The target is a bacterial nucleotidyl transferase of the AbiEii/AbiGii toxin family. The site lay near the C-terminal end of the sequence shown, on a mostly helical surface where leucines and valines sat among lysines, next to a loop bearing a phenylalanine and a glutamate.

Target sequence: MHPETLPDSLWALLPRLDRIPGISRAYLGGGSALALFLGHRKSEDLDFFLPEDFEEEDFLNRARLEKLDILLLHQTSAHTVLLVDKVKVDLIKERMPLRFPLLPLHPQMTNLKMADPRDIGRMKILSIGSRGNRKDFIDLFCLTREIISLESLLALAMEESPGIKYSKLHFLKGIVDFEEADLQSEPVMIWGMSWAEIKKVLLEEVKEIAKRTVE

Starting minibinder, 93 residues: RVKKFKIDLDGDDEDTAEELAEFAEEIKEEVEESGNDELEDQFEVIIELVKYILKEGREKGNEKKALKEIADILKAFAKRVENSLEKKRRRRR

Computed backbone of the complex, before any changes:
Amino acid sequence: MHPETLPDSLWALLPRLDRIPGISRAYLGGGSALALFLGHRKSEDLDFFLPEDFEEEDFLNRARLEKLDILLLHQTSAHTVLLVDKVKVDLIKERMPLRFPLLPLHPQMTNLKMADPRDIGRMKILSIGSRGNRKDFIDLFCLTREIISLESLLALAMEESPGIKYSKLHFLKGIVDFEEADLQSEPVMIWGMSWAEIKKVLLEEVKEIAKRTVE
Amino acid sequence: RVKKFKIDLDGDDEDTAEELAEFAEEIKEEVEESGNDELEDQFEVIIELVKYILKEGREKGNEKKALKEIADILKAFAKRVENSLEKKRRRRR
Repeated sequence: MHPETLPDSLWALLPRLDRIPGISRAYLGGGSALALFLGHRKSEDLDFFLPEDFEEEDFLNRARLEKLDILLLHQTSAHTVLLVDKVKVDLIKERMPLRFPLLPLHPQMTNLKMADPRDIGRMKILSIGSRGNRKDFIDLFCLTREIISLESLLALAMEESPGIKYSKLHFLKGIVDFEEADLQSEPVMIWGMSWAEIKKVLLEEVKEIAKRTVE
Repeated sequence: RVKKFKIDLDGDDEDTAEELAEFAEEIKEEVEESGNDELEDQFEVIIELVKYILKEGREKGNEKKALKEIADILKAFAKRVENSLEKKRRRRR
């Protein structure tokens, strides 16, 4: 665990979230969960994933009883964006089952769980295949240095895609499509890799995967 | 130098493949002219993906779909190369 990746405001909020009844049915994912695990960059948002039958309004009412200051910024059927004591918190309806057991977020927070970094990587692959942000590519790169090879992660992401139809090619194209990511600012990195260096490695790995498939 | 590329997917697959190969050579020349190492690396990846797409399309009897996908990939990359060359010319002014 790398506590230095999250700001003090997140560390002030998390223990209070841990006490709210129902939080154990959610899990932390996204960049903040990955940053806690890898220590590669700073992260300032909380992305919580919820089962379909999670009663969001009841949960928010219980949070208000704990004296949390909640402001609703945006809401769809699948995604709620909040400020909770001025911290951005996303509540996201889970779209696919996890492949790995949840991990404890912190030894002293008995209810809060986080996704295994391999499941976070599956989600990053899916996001990149649709539209990749710079942080997604950075997170993907860092995952492939420490946790799981790019080719193995691609195989995991391709399994259990309900309905159709994303091919290995779809994901390979996405992993080297930096057009949107190039327009974005650099996050606060802790690892010493530049965006240019990260792109170069991803390009080489995709090239090698594609070559092995043809040969 | 680079003109807008049009492809006839209703035509002969072998003729379409030749047009795409010619387009890829035009793109290669522009990438070399750019002097941009990242574009060169991206072009090498693009070519490996094109080989992969074509091999799969021929093996599965989907060559026309494969050629359309190759055309889309090459068109998108060509636009990126042209934008890079345009920026380079503006900076030299």

The binder faced the site with its second and third helices. All structures and binding changes here were computed from modelled interfaces, not measured. Each step changed the binder and was compared with the parent, the best design up to that point.

## Step 1: Position 69

Glutamate 69 was changed to aspartate. On helix 3, Glu69 had rested against target Leu169 and formed a salt bridge with Lys173. Predicted binding was unchanged, and the parent was kept. The shorter aspartate still touched Leu169 but lost the bridge, suggesting that this charge pair contributed little.

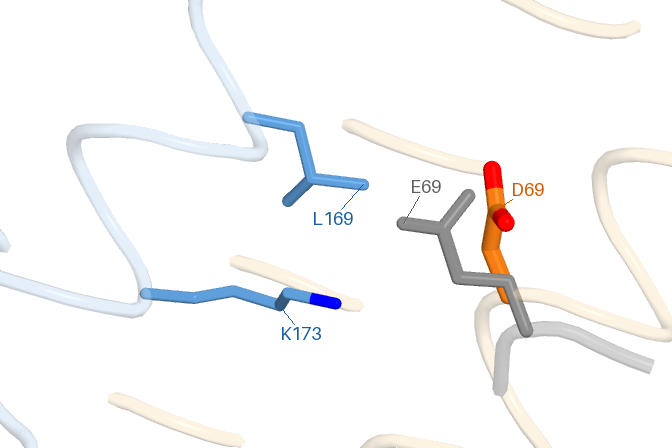
Glutamate 69 to aspartate near target Leu169 and Lys173, with the old side chain in gray, the new in orange and the target's residues in blue. These views use one predicted model apiece and draw its polar contacts as dashes; the text counts only contacts that most of the models share.

## Step 2: Position 73

Isoleucine 73, which lay against target Lys173 from helix 3, was changed to tyrosine. The result was a predicted gain, and this design became the parent. Tyr73 touched the same lysine, so the contacts alone did not explain the gain. An aromatic face may cover lysine's long hydrocarbon stem better than a small branched side chain does.

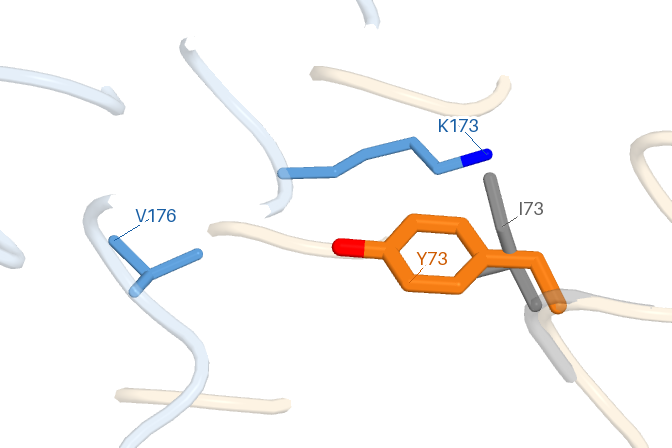
Isoleucine 73 to tyrosine, with target Lys173 and Val176.

## Step 3: Positions 53 and 69

This step combined isoleucine 53 to methionine with glutamate 69 to tryptophan. Ile53, on helix 2, had touched target Leu169, while Glu69 paired with Lys173. Predicted binding held level, so neither was kept. Met53 still met Leu169, Trp69 lay against Leu169 and Lys173, and binder Tyr52 reached target Lys168. The added packing may simply have replaced what the salt bridge provided.

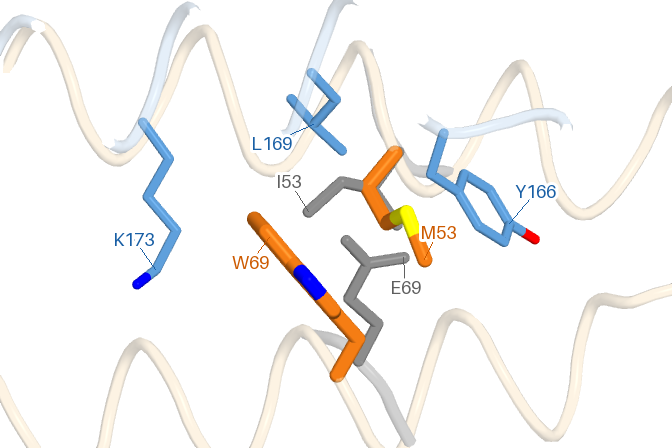
Glutamate 69 to tryptophan and isoleucine 53 to methionine, with target Tyr166, Leu169 and Lys173.

## Step 4: Positions 42 and 80

Glutamine 42 was changed to histidine, and arginine 80 to tyrosine. In the parent, Gln42 on helix 2 touched target Leu203, and Arg80 on helix 3 touched Glu179. Predicted binding improved, and both changes joined Tyr73 in the new parent.

His42 kept the Leu203 contact, met Phe178 and hydrogen-bonded to the backbone of target Val176. Tyr80 lay against Phe178 and Glu179 and hydrogen-bonded to Asp182. Rings with polar groups probably suited this patch because they could both cover the phenylalanine and bond to its neighbours. Neither change was tested alone, so the credit belonged to the pair.

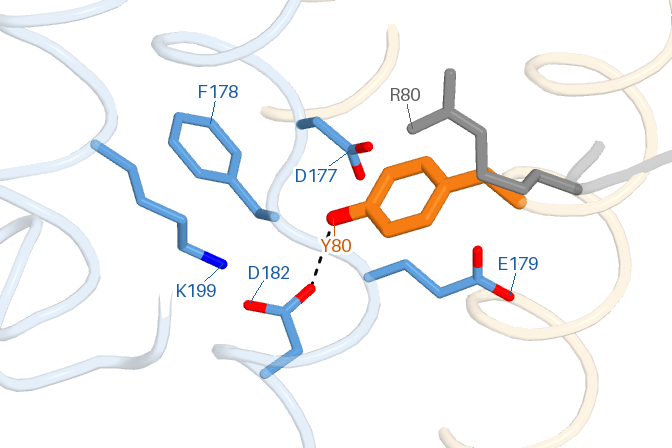
Arginine 80 to tyrosine, with target Asp177, Phe178, Glu179, Asp182 and Lys199.

## Step 5: Positions 52 and 59

Next came tyrosine 52 to alanine and glutamate 59 to arginine, both on helix 2. Tyr52 had spanned target Leu169, Leu172, Thr213 and Val214; Glu59 had no lasting contact. There was no predicted gain or loss, and the parent stayed.

Ala52 retained only Leu169, and Arg59 found no partner. Binder Leu49 reached target Ala210 and binder Lys55 hydrogen-bonded to the Val214 backbone, while binder Glu38, Glu48 and Ile53 lost packing against Lys199, Lys207 and Leu169, respectively. These shifts may have balanced out.

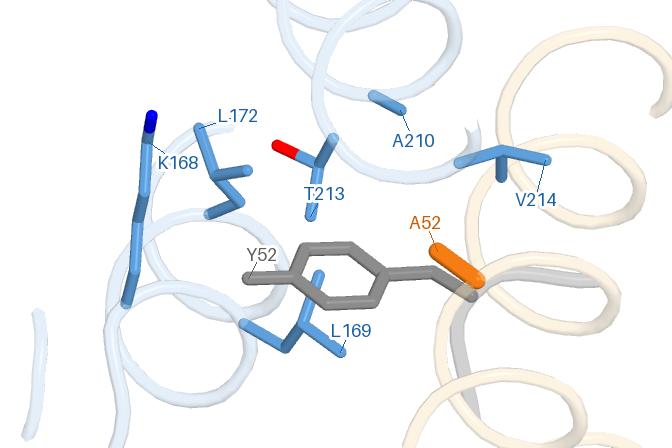
Tyrosine 52 to alanine, with target Leu169, Leu172, Thr213 and Val214 among the surrounding residues.

## Step 6: Positions 49 and 87

Leucine 49 was changed to glutamine, and lysine 87 to serine. Leu49, on helix 2, had nestled against target Leu172, Lys173 and Val206, whereas Lys87, on helix 3, only grazed Asp182 and Leu183. A large predicted loss followed, and the variant was dropped.

It could not be placed on the target reliably, so its contacts were unknown. Putting a polar amide into a hydrophobic patch, where it would give up water without good hydrogen-bond partners, was the likelier cause, although the two changes were never separated.

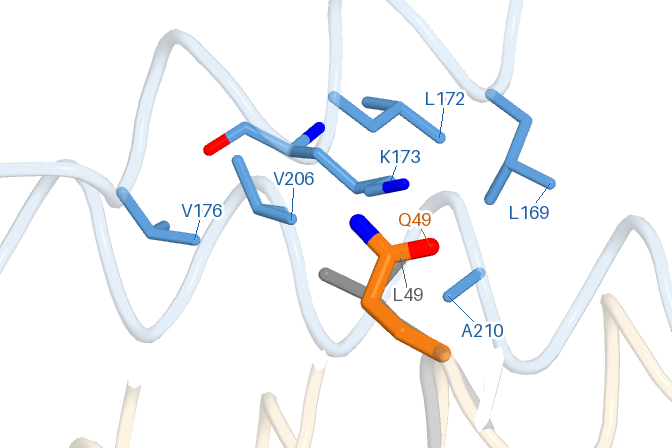
Leucine 49 to glutamine, laid onto the parent's pose, with target Leu172, Lys173 and Val206 among the surrounding residues.

## Step 7: Positions 41 and 83

Aspartate 41 to serine was paired with asparagine 83 to arginine. Asp41, on helix 2, had brushed target Lys200 and Leu203, and Asn83, on helix 3, had brushed Glu179. Predicted binding stayed about the same, and neither was retained. Ser41 made no steady contact, while Arg83 formed a salt bridge with Glu179. Both positions seemed peripheral.

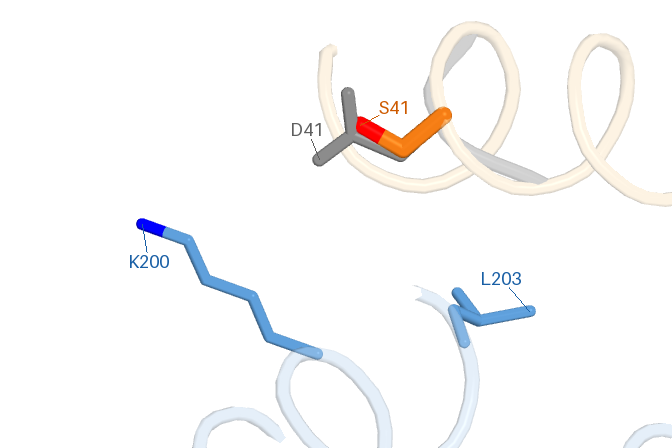
Aspartate 41 to serine, with target Lys200 and Leu203.

## Step 8: Position 83

Asparagine 83, in light contact with target Glu179, was changed to arginine alone. This left predicted binding unchanged and the parent in place. The bridge to Glu179 formed again. Exposed charge pairs compete with water and restrict flexible side chains, which may have cancelled the attraction.

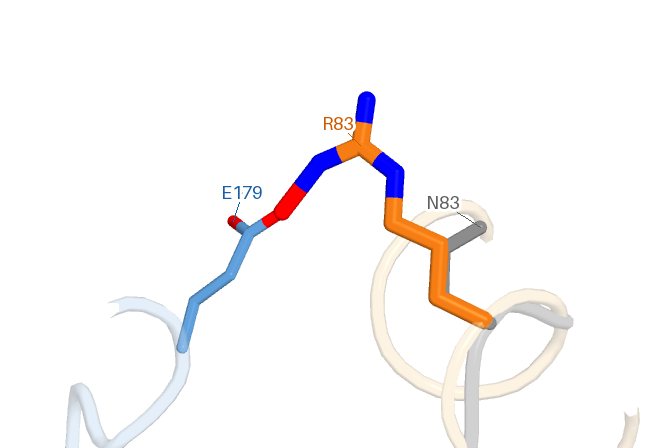
Asparagine 83 to arginine, with target Glu179.

## Step 9: Position 52

Tyrosine 52 to alanine, by itself, removed the ring that had covered target Leu169, Leu172, Thr213 and Val214. Predicted binding held steady, and the change was set aside. Ala52 touched Leu169 and Thr213. Binder Leu49 reached Ala210, and binder Glu56 settled against Leu169 as Ile53 left it. Neighbouring residues apparently compensated for the missing ring.

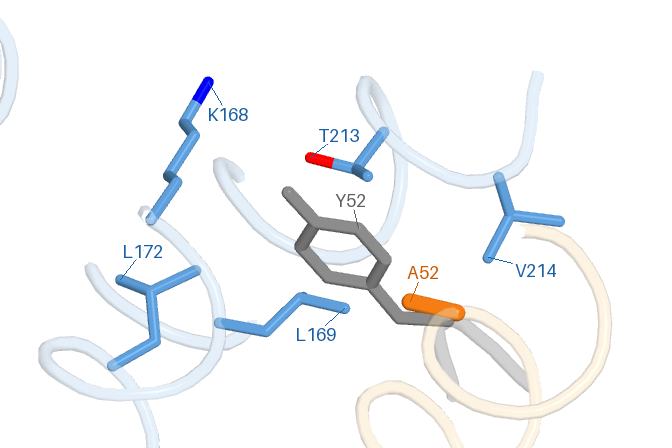
Tyrosine 52 to alanine, with target Lys168, Leu169, Leu172, Thr213 and Val214.

## Step 10: Position 59

Glutamate 59, which had no steady target partner, was changed to arginine alone. The charge reversal brought no predicted gain or loss and was not kept. Arg59 also stayed clear of the target. Binder Lys55 again hydrogen-bonded to the Val214 backbone, seemingly to little effect.

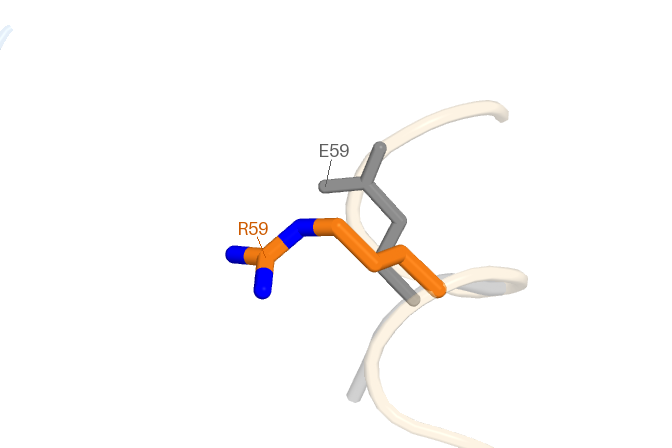
Glutamate 59 to arginine, with no target residue near enough to draw.

## Step 11: Position 69

Glutamate 69 to aspartate was revisited in the current parent, where Glu69 bridged to target Lys173. Predicted binding was unaffected, and the glutamate stayed. Asp69 made no lasting contact, further evidence that the bridge was dispensable.

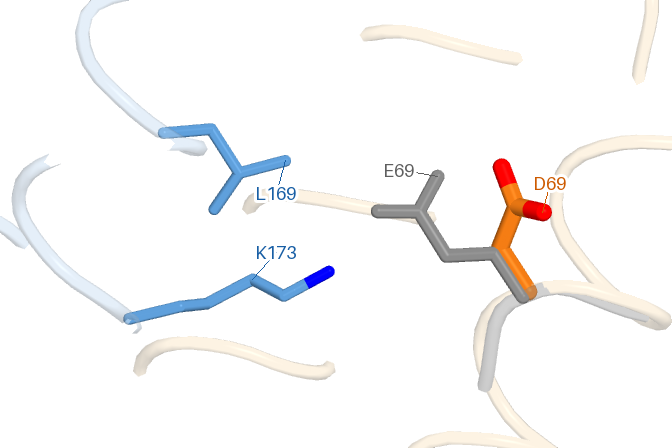
Glutamate 69 to aspartate, with target Leu169 and Lys173.

## Step 12: Positions 59 and 83

Glutamate 59 to arginine and asparagine 83 to arginine were combined; of the old residues, only Asn83 had touched the target, lightly, at Glu179. Predicted binding again matched the parent, which was retained. Arg83 bridged to Glu179, Arg59 remained free and binder Lys55 bonded to the Val214 backbone. Even together, these polar contacts appeared to add little.

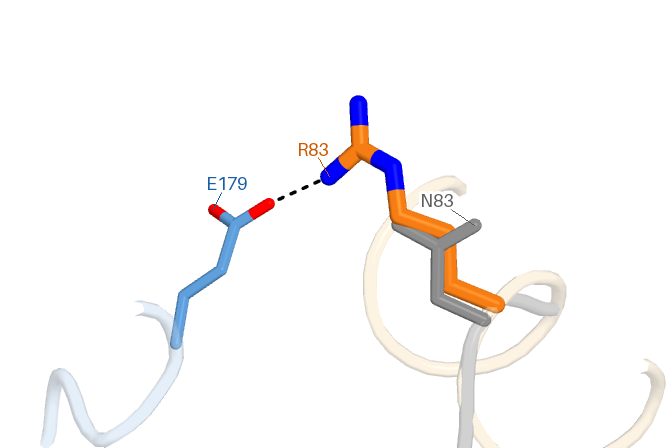
Asparagine 83 to arginine, with target Glu179.

## Step 13: Positions 3 and 56

Lysine 3 was changed to glycine, and glutamate 56 to aspartate. Lys3 sat in a loop without steady target contact; Glu56, on helix 2, skimmed target Leu169. With predicted binding unchanged, both were discarded. Neither new residue engaged the target, so little had probably been at stake.

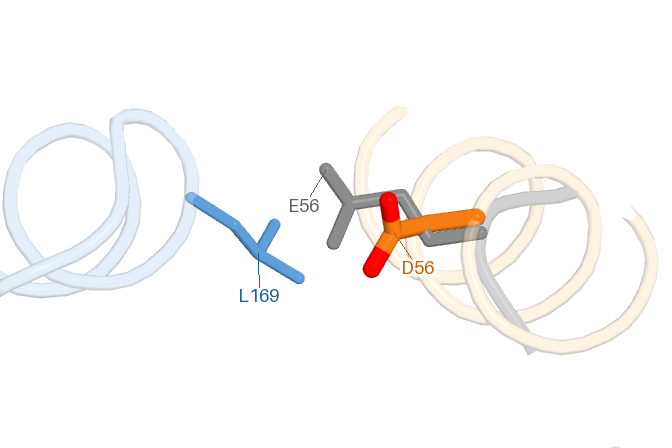
Glutamate 56 to aspartate, with target Leu169.

## Step 14: Position 56

On its own, glutamate 56 to aspartate shortened the side chain that had skimmed target Leu169. No predicted gain or loss resulted, and the parent stood. Asp56 lost that glancing contact, which was presumably too slight to matter.

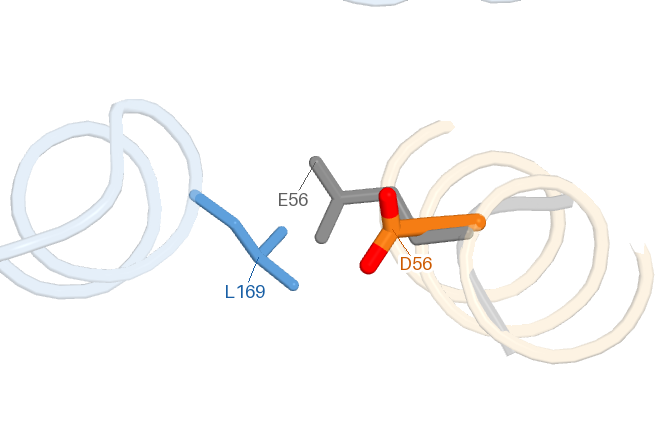
Glutamate 56 to aspartate, with target Leu169.

## Step 15: Position 53

Isoleucine 53, resting on target Leu169, was changed to methionine alone. Predicted binding remained level, so the isoleucine was kept. Met53 preserved the contact, binder Tyr52 reached target Ala210, and binder Glu69 lost its bridge to Lys173. Either hydrophobic side chain seemed adequate beside the leucine.

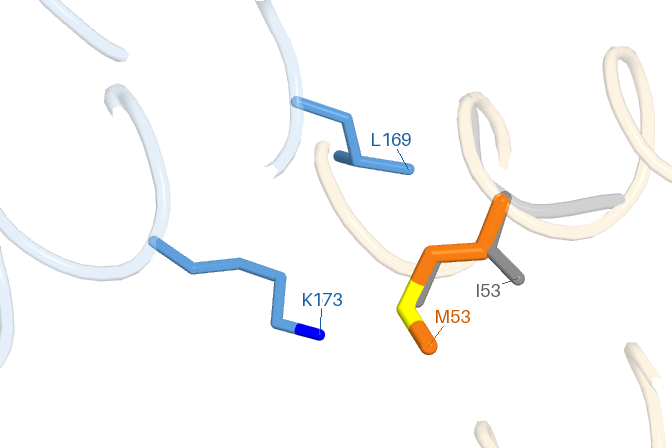
Isoleucine 53 to methionine, with target Leu169 and Lys173.

## Step 16: Positions 56 and 69

Glutamate 56 to aspartate was joined by glutamate 69 to aspartate. The old residues had grazed target Leu169 and bridged to Lys173, respectively. Predicted binding was unchanged, and neither was adopted. Both aspartates lacked steady contacts, suggesting that these interactions could be spared even together.

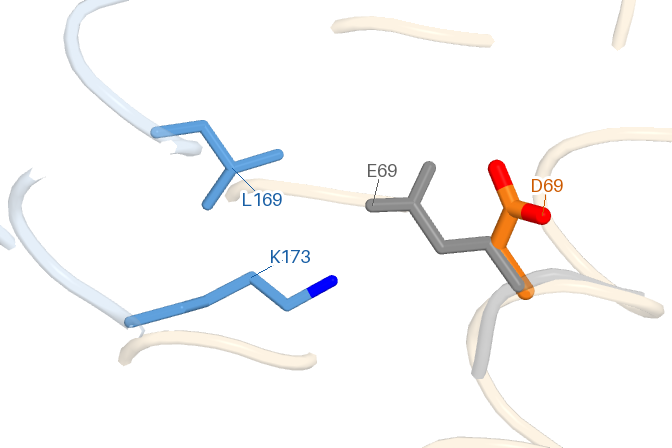
Glutamate 69 to aspartate, with target Leu169 and Lys173.

## The best design and its lessons

The best design was the parent from step 4, carrying His42, Tyr73 and Tyr80. It had a confidently modelled interface and improved predicted binding over the start.

Final sequence: RVKKFKIDLDGDDEDTAEELAEFAEEIKEEVEESGNDELEDHFEVIIELVKYILKEGREKGNEKKALKEIADYLKAFAKYVENSLEKKRRRRR

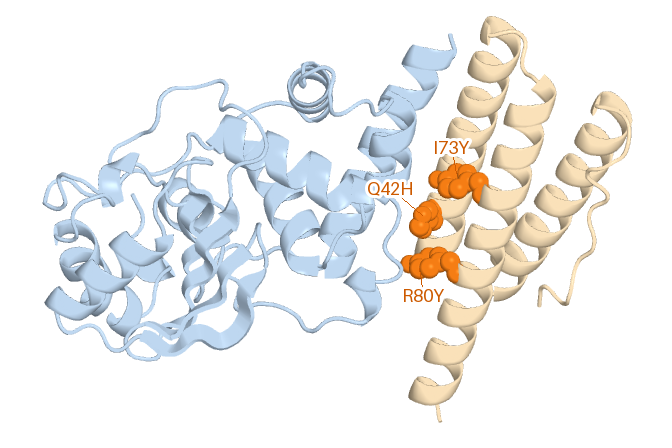
The whole final complex, with the target in pale blue, the binder in pale orange and the side chains that differ from the start as orange spheres.

The predictions favored a hydrophobic centre flanked by aromatic rings. Binder Leu49 met target Leu172, Lys173 and Val206, while binder Val45, never varied, covered Val176, Leu203, Val206 and Lys207. Tyrosine was preferred to isoleucine at binder position 73, against target Lys173. His42 and Tyr80 were favored as a pair, offering rings to target Phe178 and hydrogen bonds to the Val176 backbone and Asp182.

Elsewhere the predictions were permissive. Binder position 52 accepted alanine despite tyrosine's broad contacts, and position 53 took isoleucine or methionine. Binder Glu38 and Glu44 bridged to target Lys199 and Lys207 but went untested, and making or breaking salt bridges at binder positions 83 and 69 left predicted binding unchanged. The predictions argued against relying on extra charges at the rim and, by inference from the paired change in step 6, against a polar side chain at binder position 49.